The target is a flagellar protein from Bacillaceae, possibly a single domain of it.

Target sequence: MSQRNIDIAPQTWDKIAHKAIEANKMGVTEALFITANAALIVSTENNKVITVMDRDEATSQIFTKINGTIIIDK

Starting nanobody, numbered sequentially along the chain: QVQLQESGGGLVQAGGSLRLSCAASGTLVSDLVMGWYRQAPGKERELVAGIHLVGGTTYADSVKSRFTISRDNAKNTVYLQMNSLKPEDTAVYYCAARYYDSPEYSYWGQGTQVTVSS

Computed backbone of the complex, before any changes:
């Protein structure tokens, strides 16, 4: 049941950073990012990842602090 | 302007541990994509571990679960904790940095030798 080995490529991290900057310009302060294999909570104010989970773990979560959602499909 | 200085290399027995440090000046490690690369004799340099400005980490398959990259923003330093070392980990280890929107690592340390004996 351990889910700590979520593998996110460096190029995907670059996209997350870029999109977080764009989202912050639109007034987002905390965002849910959905990638092919992960869900992430990112502070777009601080440009920092708060939480990383796999997609199965994410199905059991309720995201109450986010004000934006970004989907990265590649 | 940006300078990276590695430390912590040396000789260690197989199964042992070492911690490498990369102290940065002229920039903040929290603003960069930081990485550890290694190059063994006769081989191409390979990315071992990376830590992104957003906090995400990446690892080569050959070092997963044994190596841990971390960052101490107060000391402006990135670390590589290397556990369960194997002779095939023997290499020169380089600290490197890039901006997130650059495909190439532009800043490199001098390298520190890690030698793992049987």
């Amino acid at each position: 049941m351990s889910q700590r080995n979520i593998d996110i490529a460096p190029q995907t991290w670059d996209k997350i950073a870029h999109k977080a900057i764009e989202a912050n310009k639109m007034g987002v302060t905390e965002a849910l990012f959905i990638t092919a294999n992960a869900a992430l909570i990112v502070s777009t104010e601080n440009n920092k990842v708060i939480t990383v989970m796999d997609r199965d773990e994410a199905t059991s979560q309720i995201f109450t602090k986010i004000n934006g959602t970004i989907i990265i499909d590649k | 302007q940006v300078q990276l200085q590695e430390s912590g290399g040396g000789l260690v027995q197989a199964g042992g541990s070492l911690r490498l440090s990369c102290a940065a000046s002229g920039t903040l490690v929290s603003d960069l994509v930081m990485g550890w690369y290694r190059q063994a004799p006769g081989k191409e340099r390979e990315l071992v571990a990376g830590i992104h400005l957003v906090g995400g980490t990446t690892y080569a398959d050959s070092v997963k679960s044994r190596f841990t990259i971390s960052r101490d923003n107060a000391k402006n330093t990135v670390y590589l904790q290397m556990n369960s070392l194997k002779p095939e980990d023997t290499a020169v280890y380089y600290c490197a940095a890039r901006y997130y929107d650059s495909p190439e690592y532009s800043y490199w340390g001098q390298g520190t030798q890690v030698t793992v004996s049987s």

Every structure and binding outcome here is a computed prediction, and none has been measured.

In the first trial, the nanobody mutation H52L is predicted to weaken binding greatly. H52, in CDR2, lies against the target's W13 and hydrogen-bonds to its D14. With leucine, no reliable bound arrangement emerges. Leucine could cover a tryptophan but has nothing to offer a carboxylate, so the polar half of the histidine's job probably matters. The starting design remains the template, the design on which the next mutation is made.

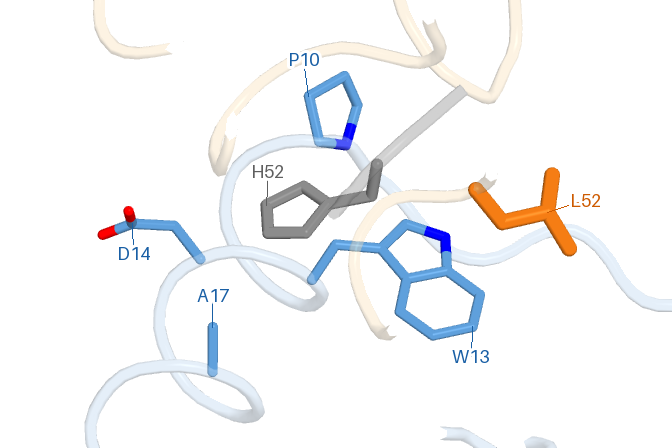
H52L beside target P10, W13, D14 and A17, with the old side chain gray, the new one orange and the target blue. Throughout, dashed lines are the polar contacts of just the one model drawn; only those that persist from model to model count as bonds in the text.

For T57Y and Y100F together, the calculation gives tighter binding. In CDR2, T57 only grazes the target's W13, whereas Y57 rests on target Q3 and makes a backbone hydrogen bond to it. The neighboring T58 gains a hydrogen bond to the backbone of target I8. In CDR3, F100 covers the same helical patch as the tyrosine did, A17, H18 and I21, so the hydroxyl looks dispensable. The new contacts are in CDR2, but we cannot divide the credit between the mutations. Both go into the template.

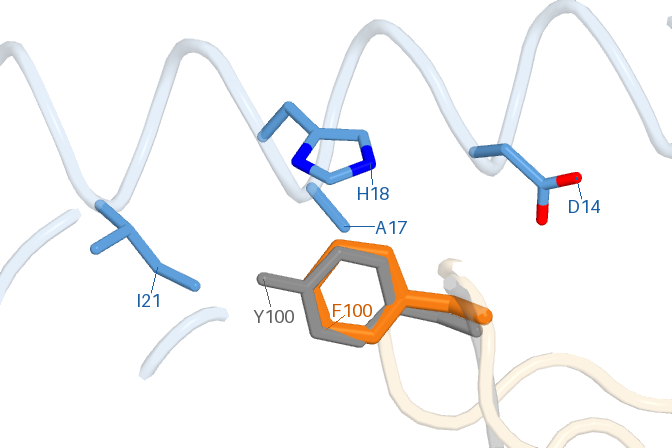
Y100F with target D14, A17, H18 and I21.

H52Y comes out as affinity-reducing in the prediction. The tyrosine stacks against the target's P10 and W13, and nanobody L53 picks up target A17, but the hydrogen bond to D14 goes, as does the one from T58 to target I8. Like leucine, tyrosine fails to replace histidine, which suggests that added nonpolar contact does not make up for a well-placed polar partner for D14.

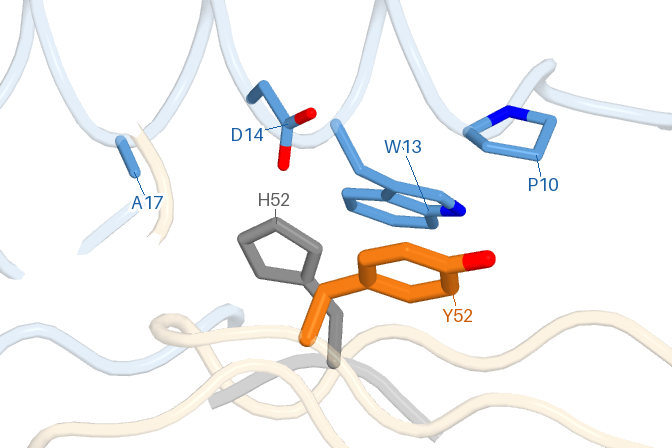
H52Y with target P10, W13, D14 and A17.

With V54Y, predicted binding goes down. The CDR2 valine sits between the target's helix and strand, touching W13, A17, N47 and V49, while its backbone pairs with that of V49. Tyrosine keeps the backbone bond and the N47 contact and reaches A20, V42 and K48, but it gives up the packing on W13, A17 and V49. The ring seems too long for the niche that valine fills.

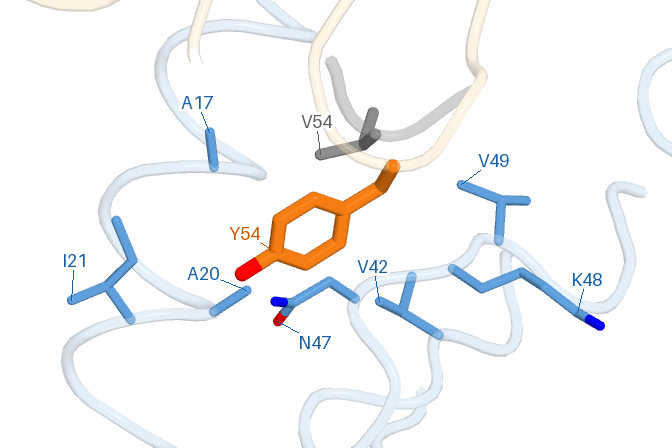
V54Y with target A17, A20, I21, V42, N47, K48 and V49.

S30T is predicted to have essentially no effect on binding. This CDR1 serine just brushes the target's K48, and threonine makes no consistent contact at all. A small change at the rim apparently has little to gain or lose, and the template keeps serine.

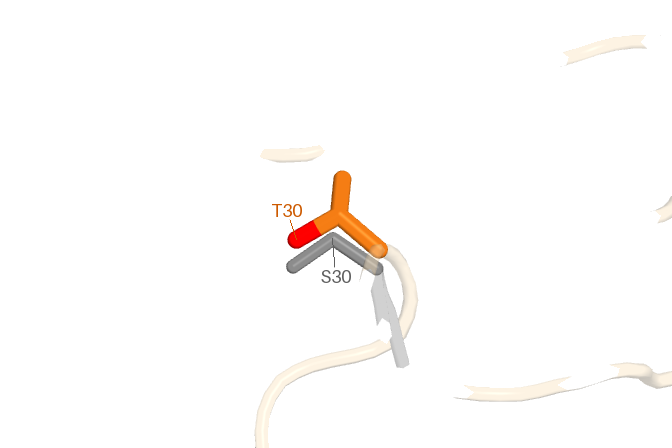
S30T, with no target residue near enough to be drawn.

Computed binding is weaker for G56S with Y59H. Nanobody G56 lies lightly against the target's Q3 and W13, and Y59 leans on its R4. In the variant, the serine hydrogen-bonds to the backbone of target I8, the histidine has no lasting contact, and the nanobody docks differently. The new hydrogen bond therefore comes with a rearranged interface, and either mutation could be responsible for the loss.

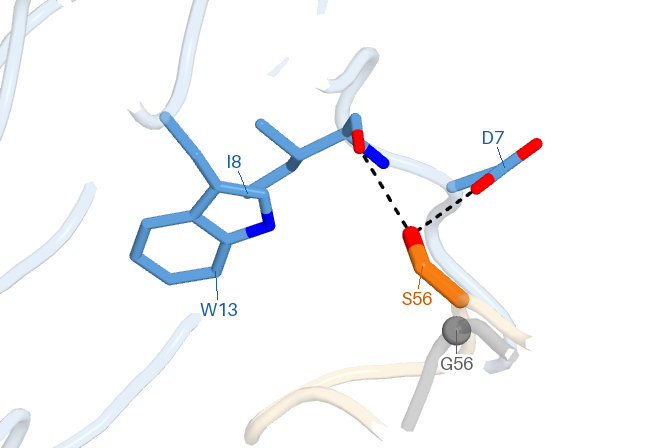
G56S with target D7, I8 and W13, the old binder laid onto the new pose.

The prediction marks F100N as affinity-reducing. The nanobody's phenylalanine spans target A17, H18 and I21, while asparagine touches only D14. A short polar amide leaves that largely nonpolar face of the helix uncovered, which is the likely cost.

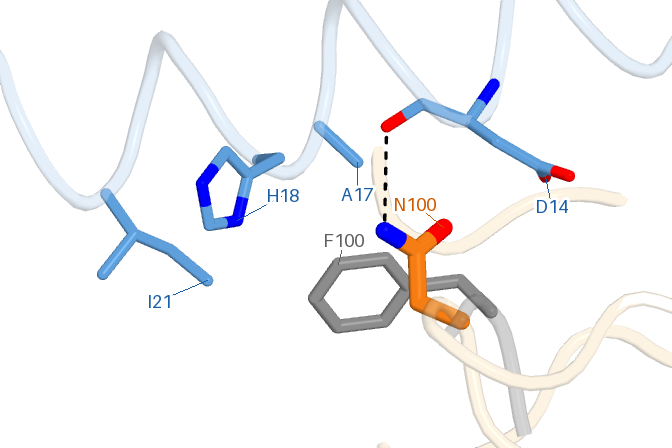
F100N with target D14, A17, H18 and I21.

With S30Y, expected binding falls sharply. Where the nanobody's serine skimmed target K48, tyrosine leaves the complex without a dependable structure. Since threonine is tolerated, bulk is a plausible culprit, although there are no new contacts to confirm it. A position can contribute little and still have little room.

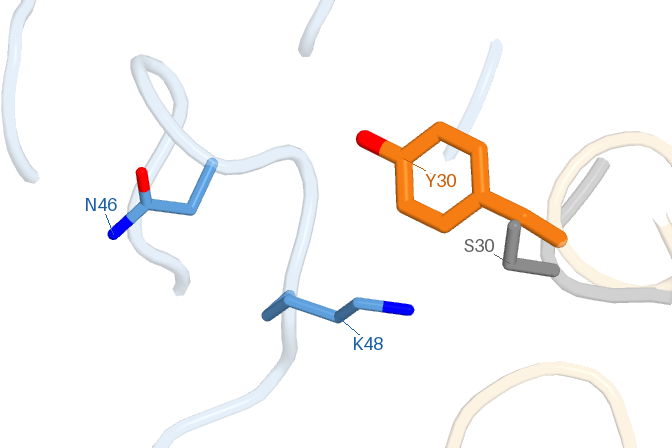
S30Y with target N46 and K48, the variant laid onto the earlier design's pose.

G56D is predicted to weaken binding severely. The glycine's light contact with target Q3 and W13 gives way to no convincing docking at all. Aspartate brings both a side chain and a charge to a spot where CDR2 runs close to the target, and it may also disfavor a backbone turn that glycine adopts easily.

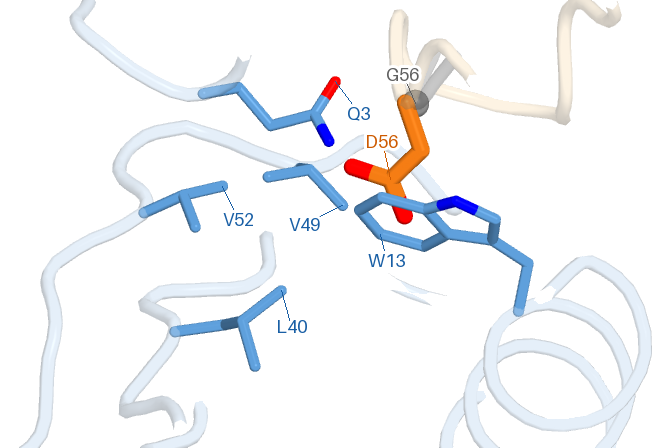
G56D with target Q3, W13, L40, V49 and V52, the variant laid onto the earlier design's pose.

For G56V with Y59H, computed binding is far weaker. The template's glycine sits by target Q3 and W13 and its tyrosine on R4, but the variant cannot be placed with any certainty. Y59H also accompanied G56S, and that pair fared less badly, so in this background the branched valine looks harder to accommodate than serine. Being uncharged does not rescue a side chain here.

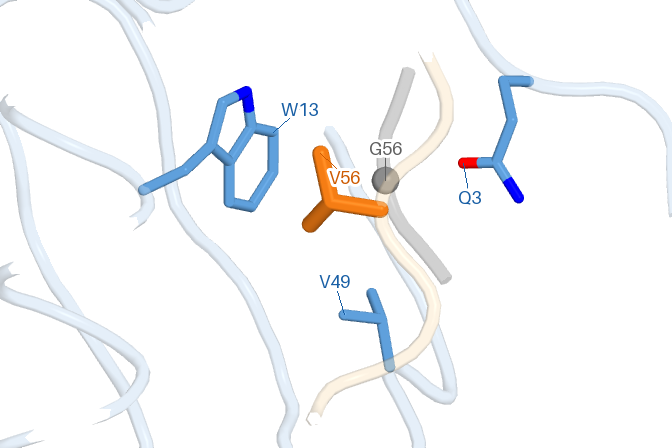
G56V with target Q3, W13 and V49.

V33H registers as strongly affinity-reducing in the prediction. This CDR1 valine makes only glancing contact with target D14, and the histidine variant has no well-defined binding mode. Histidine can partner an aspartate, but D14 already engages the nanobody's H52 and, through a salt bridge, R98. A larger residue may crowd that arrangement.

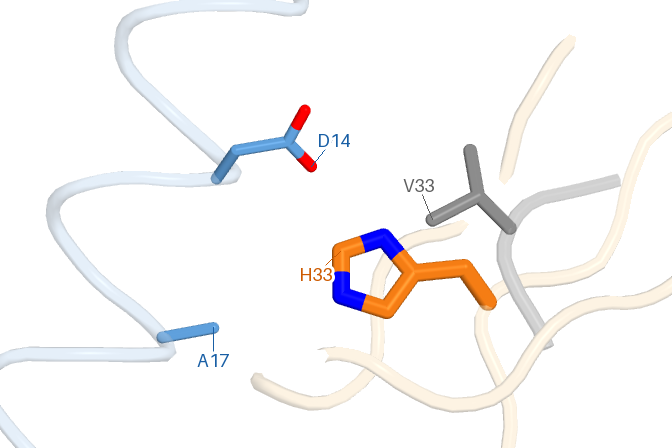
V33H with target D14 and A17.

With L53P, predicted binding goes up. Leucine and proline at this CDR2 position both make a backbone hydrogen bond to target K48, so the contacts do not explain the gain. The loop may simply sit better without the leucine side chain. P53 joins Y57 and F100 in the template.

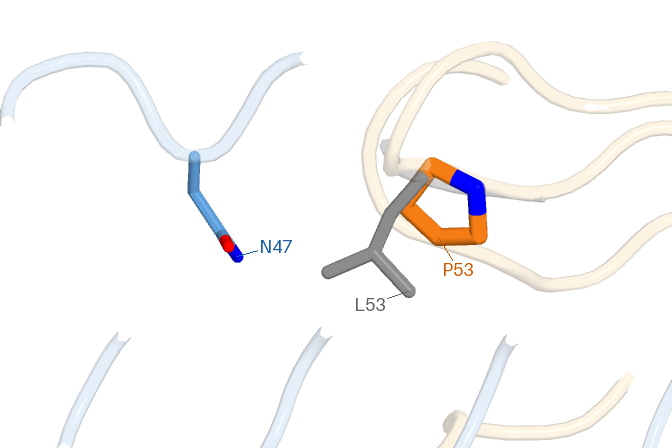
L53P with target N47.

P53K is predicted to leave binding about where it is. The lysine loses the backbone hydrogen bond to target K48 and only grazes N47. If a flexible, charged residue does as well as proline, neither the ring's rigidity nor that bond appears essential. The template retains proline.

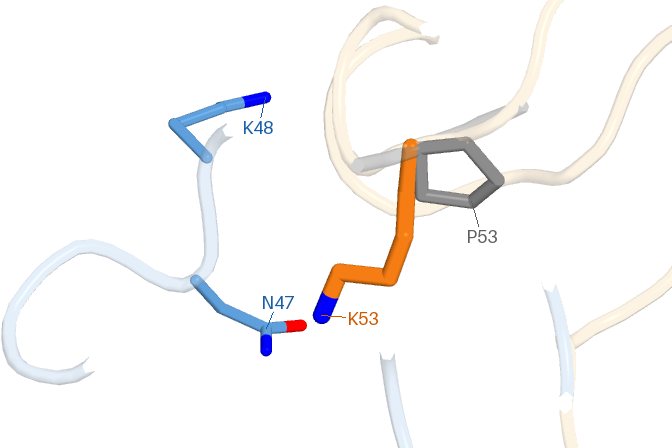
P53K with target N47 and K48.

The calculation gives much weaker binding for G56S with D101E. In the template, G56 skims the target's M1, Q3 and W13, and D101 in CDR3 skims H18. The variant settles into no trustworthy complex. Every earlier variant that replaces G56 also fares worse, which makes the serine the natural suspect, but the longer acid at 101 could contribute too.

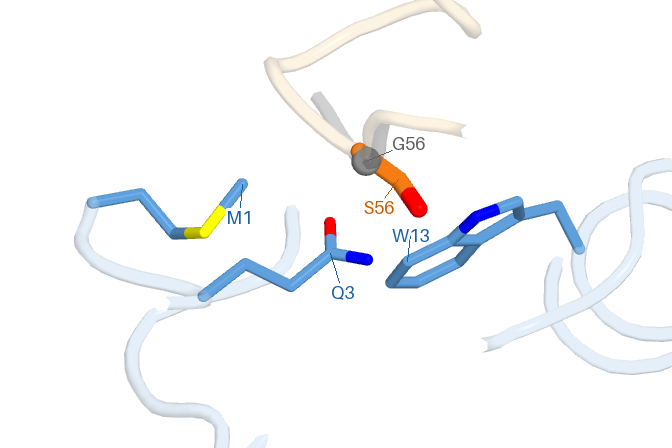
G56S with target M1, Q3 and W13, the variant laid onto the earlier design's pose.

Y57R with F100H is strongly affinity-reducing by prediction. Nanobody Y57 lies on target M1 and Q3 and makes backbone hydrogen bonds to Q3 and W13. Arginine loses these, keeping just a faint touch on M1 and W13. H100 contacts and hydrogen-bonds to target H18 but lets go of A17 and I21. Although nanobody T58 gains a hydrogen bond to W13, the new polar contacts seem poor compensation for losses in both loops. We cannot say which mutation costs more.

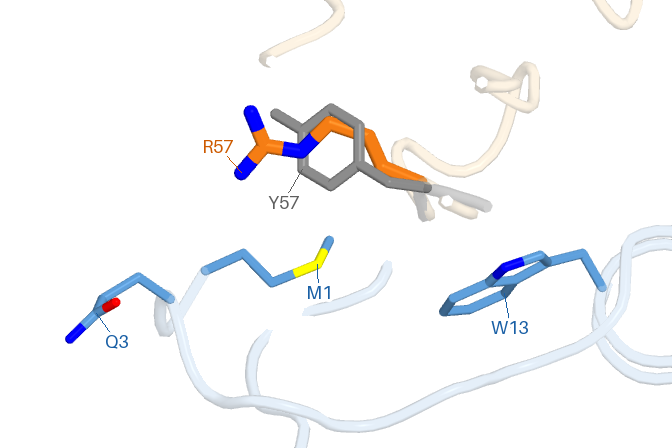
Y57R with target M1, Q3 and W13.

With G56Y, predicted binding drops steeply. An aromatic ring might in principle pack on the target's M1, Q3 or W13, which the glycine hardly reaches, yet no credible complex forms. Small, charged, branched and aromatic replacements have all appeared in poorer designs, which points to a lack of space or a need for glycine's backbone freedom.

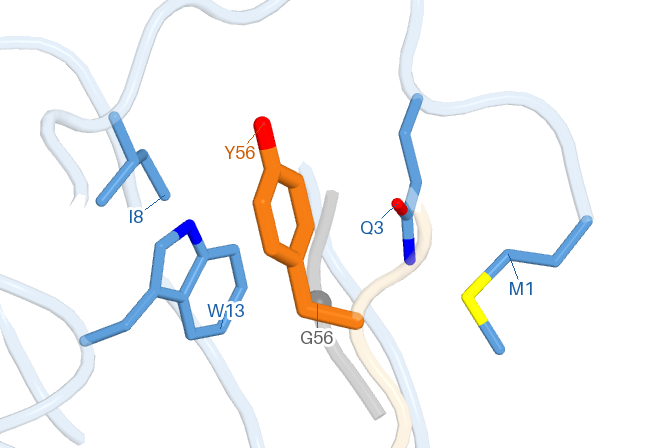
G56Y with target M1, Q3, I8 and W13.

T58F is predicted to improve binding greatly. The CDR2 threonine touches target P10 and hydrogen-bonds to the backbone of I8. Phenylalanine gives up that bond and lies against both P10 and W13. Proline and tryptophan rings are good partners for an aromatic side chain, and burying them is probably worth more than a hydrogen bond that water can also supply. F58 is carried into the template.

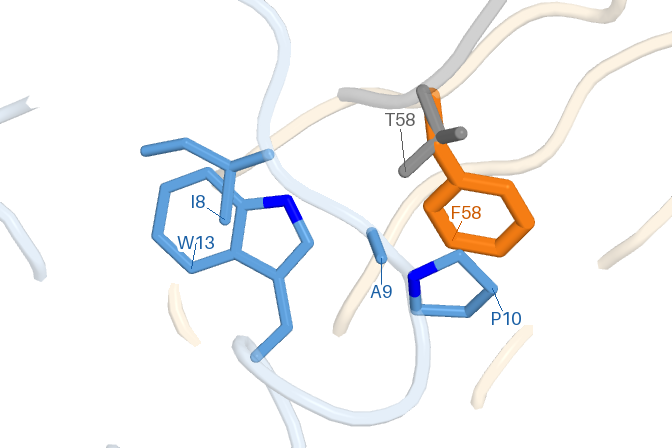
T58F with target I8, A9, P10 and W13.

For Y57F, computed binding is about unaltered. The nanobody's phenylalanine keeps the tyrosine's backbone hydrogen bonds to target Q3 and W13 and its packing against Q3. The hydroxyl evidently adds little, and the template stays as it is.

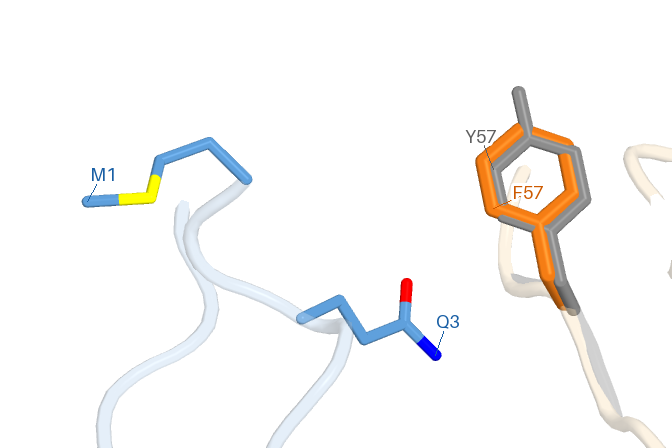
Y57F with target M1 and Q3.

Y57L is also affinity-neutral in the prediction. Leucine loses the packing against target Q3 but preserves the backbone hydrogen bonds to Q3 and W13. This suggests that position 57 works mainly through its main chain and does not need a ring. Tyrosine stays.

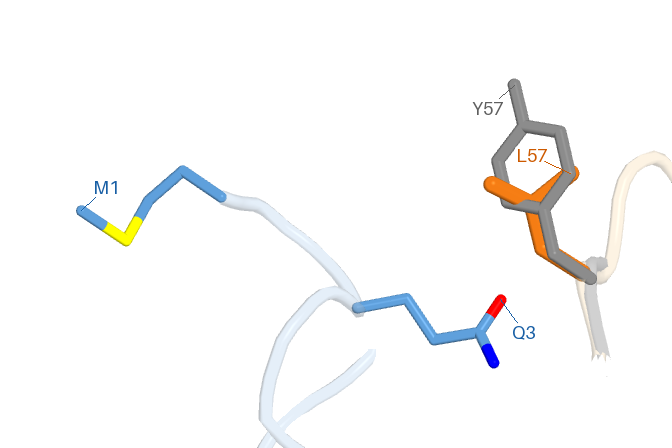
Y57L with target M1 and Q3.

The best design overall carries L53P, T57Y, T58F and Y100F. It is predicted to bind far better than the starting nanobody, and its interface is modelled with confidence.

Final sequence: QVQLQESGGGLVQAGGSLRLSCAASGTLVSDLVMGWYRQAPGKERELVAGIHPVGGYFYADSVKSRFTISRDNAKNTVYLQMNSLKPEDTAVYYCAARYFDSPEYSYWGQGTQVTVSS

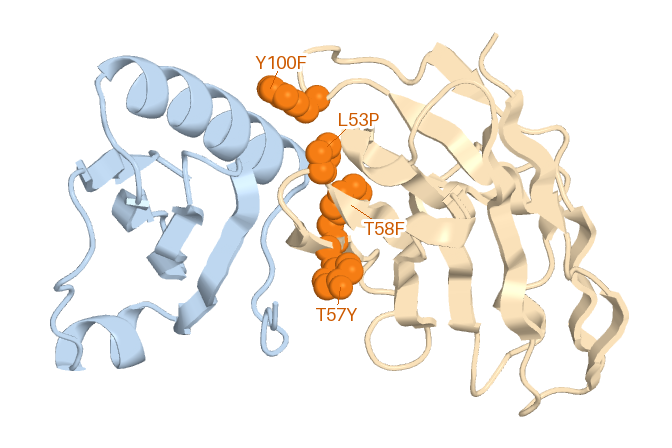
The final complex, with the target pale blue, the nanobody pale orange and the side chains that differ from the start as orange spheres.

The predictions favor a binder whose CDR2 fits closely around the target's W13. That means histidine at 52 to touch W13 and bond to D14, a compact valine at 54 with its backbone paired to target V49, glycine at 56, and phenylalanine at 58 over target P10 and W13. Position 57 accepts tyrosine, phenylalanine or leucine, each preserving the backbone bonds to target Q3 and W13, and position 53 does as well with lysine as with proline. In CDR3, the preference is for an aromatic ring such as phenylalanine at 100, covering target A17, H18 and I21. The salt bridges from nanobody R98 to target D14 and from K64 to D7 persist in the final design, though neither was tested by mutation.

The same predictions argue against any side chain at binder position 56, against bulky residues at 30, 33 or 54, and against giving up the bond from H52 to the target's D14. They also disfavor trading the broad hydrophobic cover at 100 for a smaller polar side chain.